# A minibinder against a bacterial DUF2808 domain-containing protein

Target, the DUF2808 domain-containing protein: MFKIAKKFTFNLKILRFFLIPTILVSTPFFNYIQEAKAGLEFQWNQNSSFRKLKWFQKENKRKYRNTIYFFFRPSDRKTDILKINLAIPKTFKSTLNNEKISFCKVRIGGFESRTKCLEDIPADFEIKTDESGLRSLDIYPYSPIPSNKDSYAIVFKIFNPKRSGLYQFHSFVQPKGKSFSSYLGSWTIVID

Starting binder, 63 residues: GKIYVSKDSDASVASLAEAVRKEGATQEEADDIIKEAKENRDVFRAYLIFFEMNLGYEIVYLN

Here is the predicted structure of the unmutated complex.
Amino acid sequence: MFKIAKKFTFNLKILRFFLIPTILVSTPFFNYIQEAKAGLEFQWNQNSSFRKLKWFQKENKRKYRNTIYFFFRPSDRKTDILKINLAIPKTFKSTLNNEKISFCKVRIGGFESRTKCLEDIPADFEIKTDESGLRSLDIYPYSPIPSNKDSYAIVFKIFNPKRSGLYQFHSFVQPKGKSFSSYLGSWTIVID
Amino acid sequence: GKIYVSKDSDASVASLAEAVRKEGATQEEADDIIKEAKENRDVFRAYLIFFEMNLGYEIVYLN
Repeated sequence: MFKIAKKFTFNLKILRFFLIPTILVSTPFFNYIQEAKAGLEFQWNQNSSFRKLKWFQKENKRKYRNTIYFFFRPSDRKTDILKINLAIPKTFKSTLNNEKISFCKVRIGGFESRTKCLEDIPADFEIKTDESGLRSLDIYPYSPIPSNKDSYAIVFKIFNPKRSGLYQFHSFVQPKGKSFSSYLGSWTIVID
Repeated sequence: GKIYVSKDSDASVASLAEAVRKEGATQEEADDIIKEAKENRDVFRAYLIFFEMNLGYEIVYLN
């Protein structure tokens, strides 16, 4: 039995209308004629093929000061981008404010060079926190991020959380010319 | 709006797809989202988080 989790009271648009502790449910059991004939039957598989986005951090130890780069490579995008959203896991307890976050054109480090911001990109940053402590970051660049050969990064300058673990951040982007944001990919940051 | 989530993954993804279309995605975009969410429970969950946090949806869990 799965409970209705939690009412998040934000009035926007009232819309619509029908399984697991999640999660490892792969055996739907249905005797409905309509269900057997009308739709695709899902089997929830433990396939974890997130679209993995590239990242880099200067310090992985818990509680230590860190700089985290969340990369947007040319291969990660197909359109100009108007808006970037980042879902921040509740377990990532680091203090965040606008002074600790930036967005830049970045050189991704490699064999002969270190990662660094080449140019700060002017943008507005908005952090929302719901009642449960889940956080969301919106980034509104003043001009669309072009679909070109440059790499960009969200940059966090923060103290790492107190708990070691994997912290998964999901990103959605709004393409230029669209009113809808879609899933771009995820970063899995490791804190030790 | 509301998105209904149950053990029936077809119904759950269909509920997400309706919300995606109402928020302005084309049918082609919604079909792409459905395909990915069907194959990957974690991506489906990422969409639920996005809709709840950014679009004010209520996620209603059914049994």

The site combines a sheet surface, bearing target His170, Phe172 and Tyr183, with two flanking features: the segment from Trp44 to Arg51 and the loop around Phe180. The binder lays helix 3 across the sheet, while helices 1 and 2 help it reach the flanks. Both chains have a Phe50, so that residue is always given with its chain.

All structures and binding outcomes here are computed, and none has been checked by experiment. Each trial mutates the running best, initially the starting binder, and is compared with it.

## The periphery and the sheet-facing helix

Trial 1, Asp8Asn/Asn63Asp, leaves predicted binding essentially unchanged. Both binder positions lie in loops and make no steady target contact before or after. The pose shifts, but the pair amounts to moving a negative charge between peripheral sites, and it is not kept.

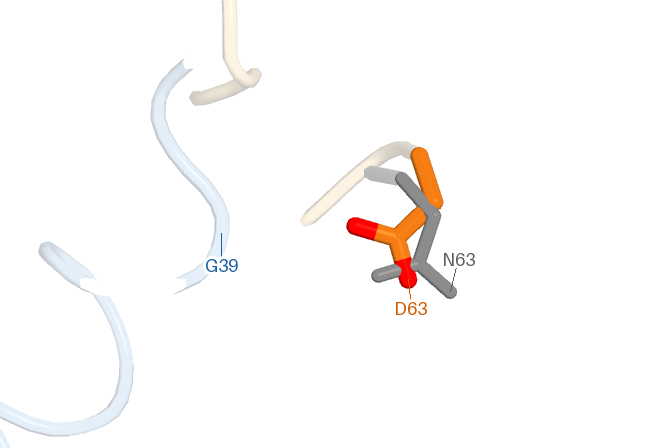
Asn63Asp near target Gly39, with the old binder laid onto the new pose; in the close-ups the old side chain is gray, the new one orange and target residues blue. Dashes in these pictures mark polar contacts in a single prediction; the text counts only contacts that most of the models share.

In trial 2, Ala46Tyr/Glu52Tyr is strongly disfavored by the calculation. Binder Ala46, on helix 3, fits against target His170, Phe172 and Tyr183; the tyrosine trades Phe172 for target Phe50. Binder position 52, previously free, now meets target Leu134. The pose shifts, and binder Glu29 loses its salt bridge to target Lys178. A ring crowded into a methyl-sized space is the likely problem, although neither mutation is tested alone.

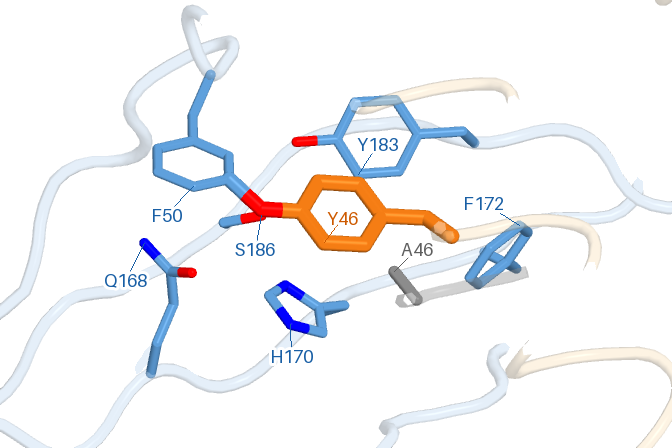
Ala46Tyr among target Phe50, His170, Phe172 and Tyr183.

Tyr47Ile, in trial 3, is predicted to impair binding. Binder Tyr47 rests against target Phe172 and Tyr183 and hydrogen-bonds to the latter's backbone. Isoleucine retains only the Phe172 contact, the binder moves, and its Glu29 salt bridge again breaks. Hydrophobicity alone seems a poor substitute for tyrosine's reach and hydrogen bonding.

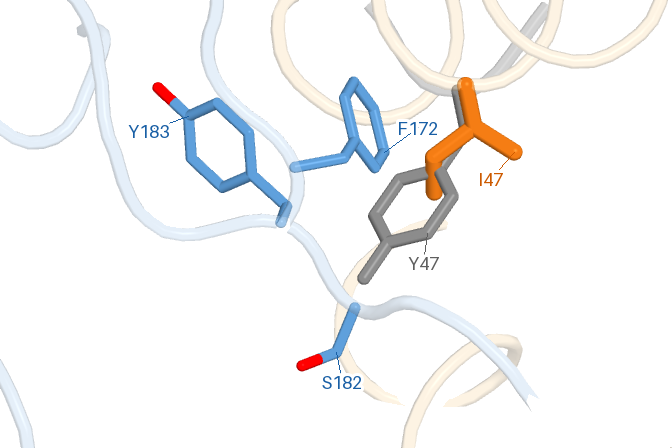
Tyr47Ile beside target Phe172, Ser182 and Tyr183.

## The binder's loops and the start of helix 3

Trial 4 introduces Asp42Lys, and predicted binding is improved. Near the start of helix 3, the aspartate touches only target Phe50, whereas lysine extends along target Ser48 and Ser49 as well. In the shifted pose, binder Glu29 exchanges its salt bridge for packing and hydrogen bonds with target Ser179. The longer side chain probably fits this loop better, and the charge reversal may contribute, though the lysine forms no salt bridge. This variant becomes the running best.

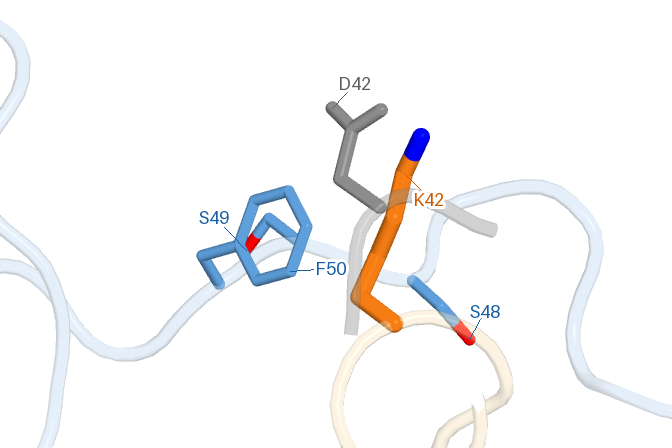
Asp42Lys alongside target Ser48, Ser49 and Phe50.

The Asn40Asp variant of trial 5 is far inferior by the score. Binder Asn40, in the loop before helix 3, hydrogen-bonds to the backbone of target Ser49; aspartate holds no lasting contact. The two have nearly the same shape, but aspartate is charged and lacks the amide's donor group, which suggests that hydrogen-bond donation matters here.

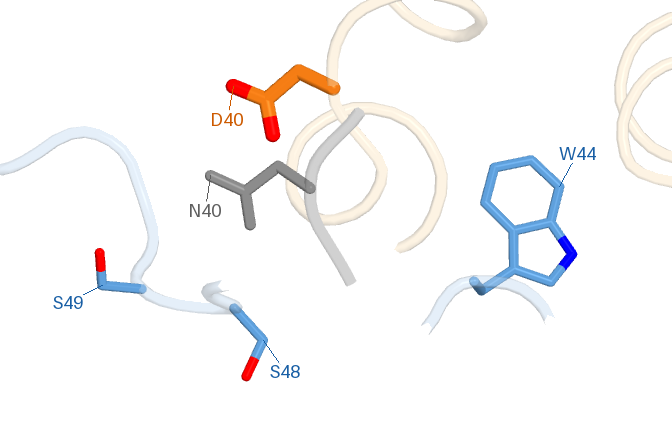
Asn40Asp with target Trp44, Ser48 and Ser49.

With Gly24Thr/Asn63Lys in trial 6, predicted binding stays about level. Binder Gly24, between helices 1 and 2, makes a backbone hydrogen bond to target Ser179. Threonine leans on target Phe180 instead, while binder Ala25 takes over the hydrogen bond and, along with binder Val20, leaves that ring. These exchanges may simply cancel. The binder's last residue remains out of contact, and neither mutation is retained.

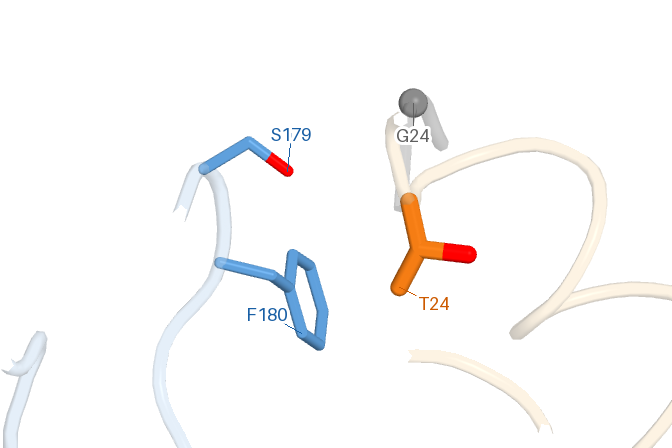
Gly24Thr next to target Ser179 and Phe180.

Trial 7, Arg41Glu, is neither favored nor disfavored by the calculation. At the head of helix 3, both residues lie against target Trp44, and the glutamate's backbone adds a hydrogen bond to target Ser48. The packing apparently tolerates either charge. The running best keeps Arg41.

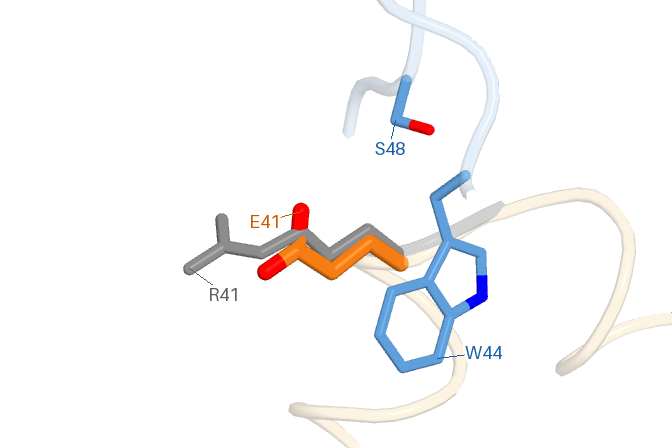
Arg41Glu beside target Trp44 and Ser48.

In trial 8, Asp8Leu/Lys42Ile sharply reduces predicted binding. Binder position 8 still has no steady partner, while Ile42 keeps target Phe50 but gives up Ser48 and Ser49. Binder Ala46 gains target His170, but other contacts lapse, including the hydrogen bond from binder Asn54 to target Ser136. Position 42 is the likelier cause, since isoleucine, like aspartate, covers less of the loop than lysine does.

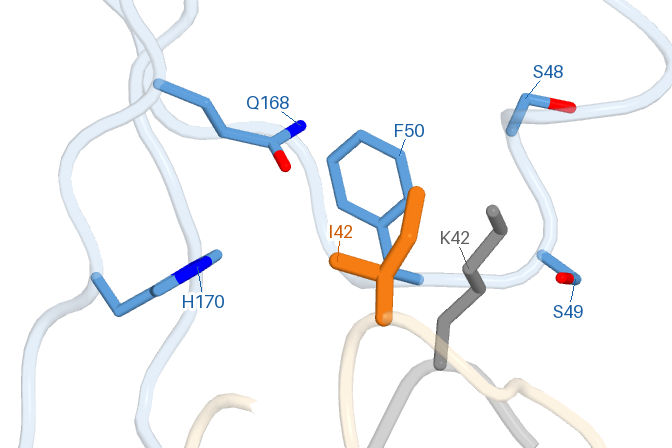
Lys42Ile with target Ser48, Ser49, Phe50, Gln168 and His170.

## The middle of helix 3 and the start of helix 1

Trial 9 pairs Tyr47Glu/Glu52Arg and is inferior by the score. Binder Glu47 preserves the hydrogen bond to the target Tyr183 backbone but loses the ring's packing against target Phe172, Ser182 and Tyr183. Binder position 52 goes from grazing target Asp130 to hydrogen-bonding with target Ser132. Elsewhere, binder Glu28 gains a salt bridge to target Lys178, and binder Asn54 lets go of target Ser136. Read with trial 3, this suggests that position 47 needs packing and hydrogen bonding together.

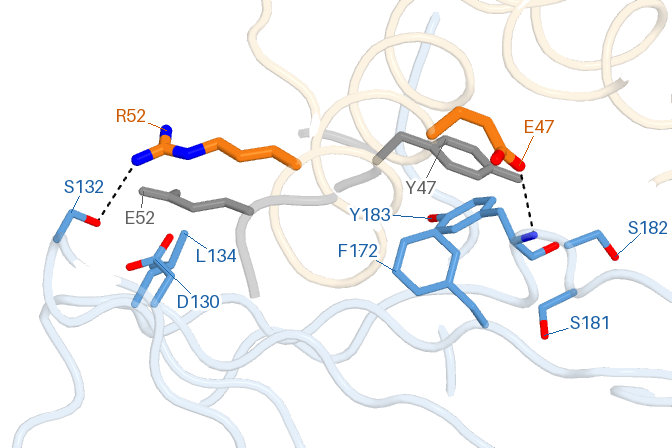
Tyr47Glu/Glu52Arg with target Asp130, Ser132, Phe172, Ser182 and Tyr183.

Ser9Ala/Glu52Gln, in trial 10, makes no appreciable difference to predicted binding. On helix 1, alanine touches target Trp44 just as serine does, so the hydroxyl looks dispensable. Binder Gln52 replaces a glancing contact between two acids with a hydrogen bond to target Asp130. That is sensible chemistry, but the pair brings no net gain and is set aside.

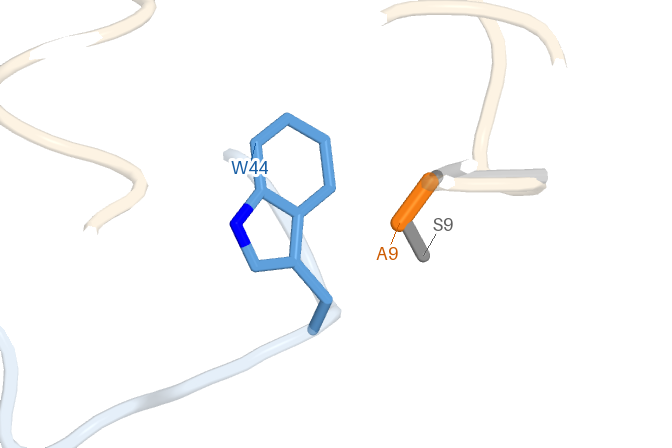
Ser9Ala against target Trp44, with the old binder laid onto the new pose.

The calculation heavily disfavors trial 11, Ser9Tyr/Phe50Ala. Binder Phe50 spans target Asn85, Phe172, Phe180 and Ser181, of which alanine reaches only Phe172. Binder Tyr9 stays on target Trp44, but the pose shifts: binder Val13 and Ala37 lose that tryptophan, while new contacts appear, including a salt bridge from binder Lys42 to target Glu41. Removing a central ring plausibly explains the drop, though the bulk of Tyr9 may share the blame.

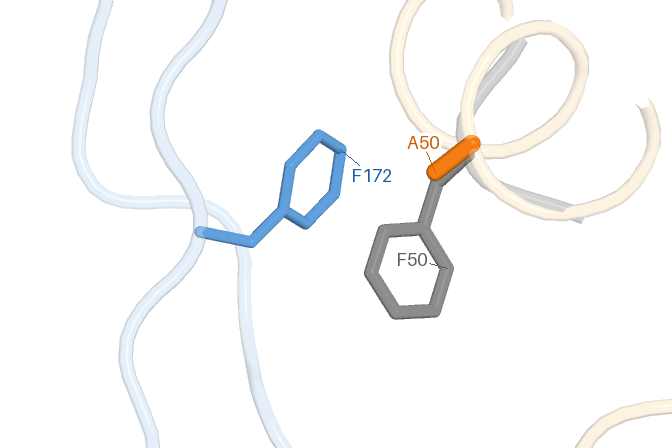
Binder Phe50Ala opposite target Phe172, with the old binder laid onto the new pose.

## Around target Phe180 and Trp44

In trial 12, Gly24Tyr is predicted to impair binding. The glycine's backbone bond to target Ser179 gives way to packing against target Phe180 and a hydrogen bond to the target Ser181 backbone. The pose shifts, binder Val20 and Ala25 leave Phe180, and binder Glu29 packs less closely against Ser179. Threonine also displaces Val20 and Ala25 without a net penalty, so the cost may come from repositioning the binder around a much larger side chain.

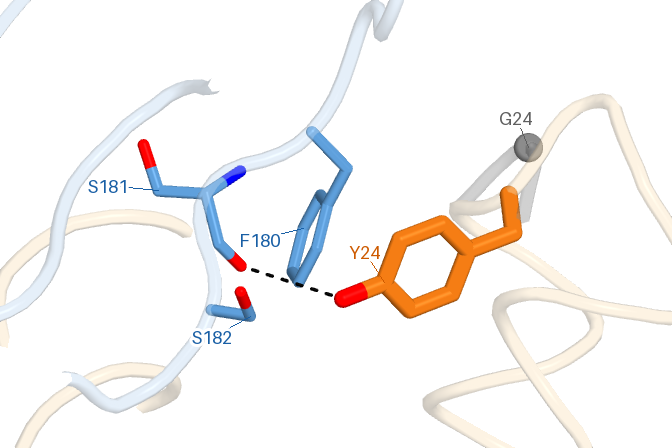
Gly24Tyr with target Phe180, Ser181 and Ser182, the old binder laid onto the new pose.

Predicted binding is greatly reduced by Asn40Leu in trial 13. Leucine only brushes target Ser49, and its side chain cannot hydrogen-bond. Binder Ala37 also loses its backbone bond to target Trp44, although binder Ala46 picks up target His170. With both an acid and a hydrocarbon of similar size faring badly, the amide appears to be what counts.

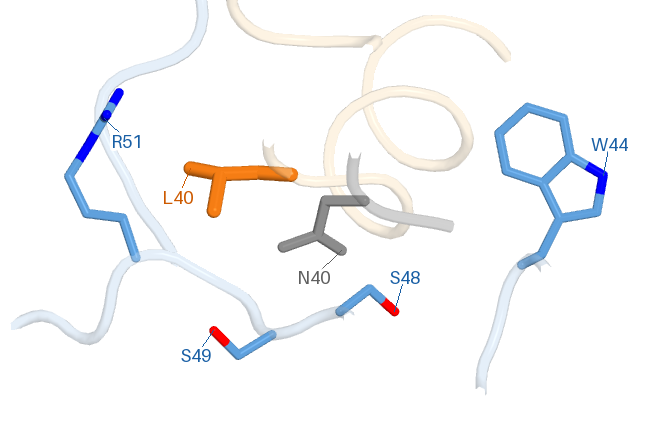
Asn40Leu among target Trp44, Ser48, Ser49 and Arg51.

Trial 14, Ser9Val/Phe51Met, is superior by the score. Binder Val9 keeps target Trp44 and adds packing and a backbone hydrogen bond with target Gln43. On helix 3, Met51 meets target Phe180 as the phenylalanine does. Binder Asn40 gains target Ser48, while binder Val13 leaves Trp44 and hydrogen bonding to target Ser179 thins. Valine's extra nonpolar surface or methionine's flexibility could be responsible, and both mutations enter the running best.

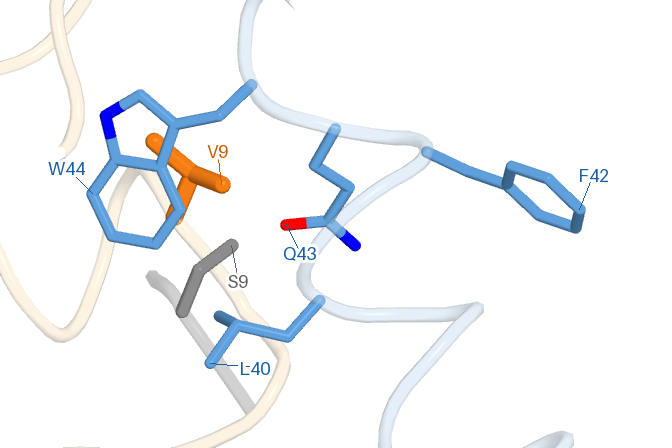
Ser9Val beside target Leu40, Phe42, Gln43 and Trp44.

Glu23Ser/Leu55Tyr, in trial 15, is favored by the calculation. At the end of helix 1, serine settles against target Phe180, which the glutamate scarcely reaches; on helix 3, tyrosine takes over leucine's contact with the same ring. Binder Gly24 and Glu29 recover their hydrogen bonds to target Ser179, and binder Met53 gains target Lys128. The pair seems to seat this target loop more snugly, though their shares cannot be separated. Both are carried forward.

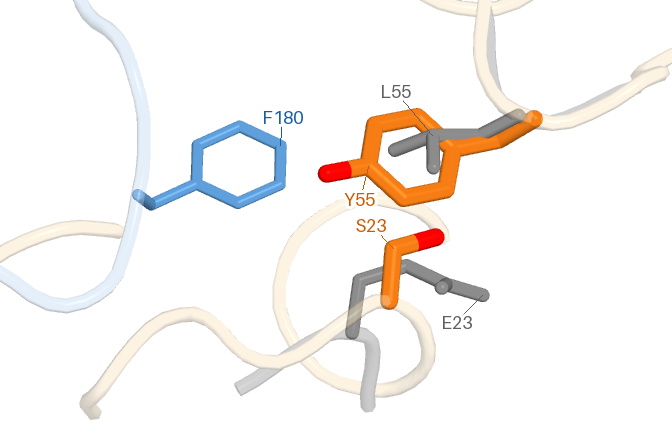
Glu23Ser/Leu55Tyr around target Phe180.

## The end of helix 2 and the sheet

Trial 16, Lys38Ile/Tyr47Leu, is predicted to impair binding severely. Binder position 38, on helix 2, bonds to target Trp44 through its backbone with either side chain. Binder Leu47 keeps target Phe172 but loses Ser182 and Tyr183, hydrogen bond included, and the pose shifts. The resemblance to trial 3 points to position 47, although Lys38Ile may add to the loss.

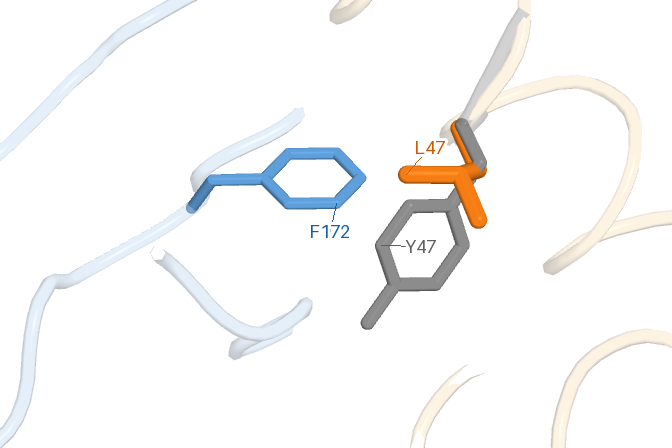
Tyr47Leu against target Phe172, with the old binder laid onto the new pose.

## The whole interface

The best design overall comes from trial 15. It carries Ser9Val/Glu23Ser/Asp42Lys/Phe51Met/Leu55Tyr, is far superior to the start by the score, and has a confidently predicted interface.

Final binder: GKIYVSKDVDASVASLAEAVRKSGATQEEADDIIKEAKENRKVFRAYLIFMEMNYGYEIVYLN

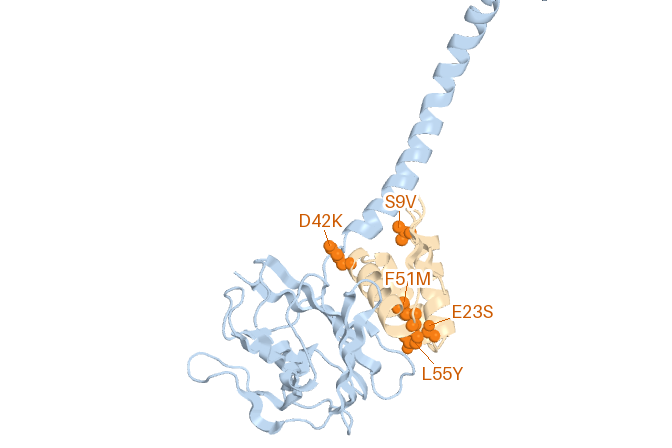
The final complex, with the target pale blue, the binder pale orange and side chains that differ from the start as orange spheres.

Against the target's sheet, the predictions favor a helix presenting a small residue at binder position 46, tyrosine at 47 and phenylalanine at 50. The case is firmest for Tyr47, whose aliphatic and acidic replacements each preserve only part of its role; the other two rest on paired mutations. Binder Met53 and Asn54, never varied, extend this face toward target Lys128 and Asn85.

Along target Ser48 to Phe50, the calculation prefers the amide of binder Asn40 and the long side chain of Lys42. On the flanks it favors binder Val9 against target Trp44, and binder Ser23, Met51 and Tyr55 around target Phe180, all introduced in pairs, with binder Gly24 and Glu29 holding target Ser179. Binder positions 41 and 63 appear tolerant of changes in charge.

The predictions argue against large rings at binder positions 24 and 46, shorter side chains at 42, loss of the amide at 40, and removal of the aromatic rings at 47 and 50.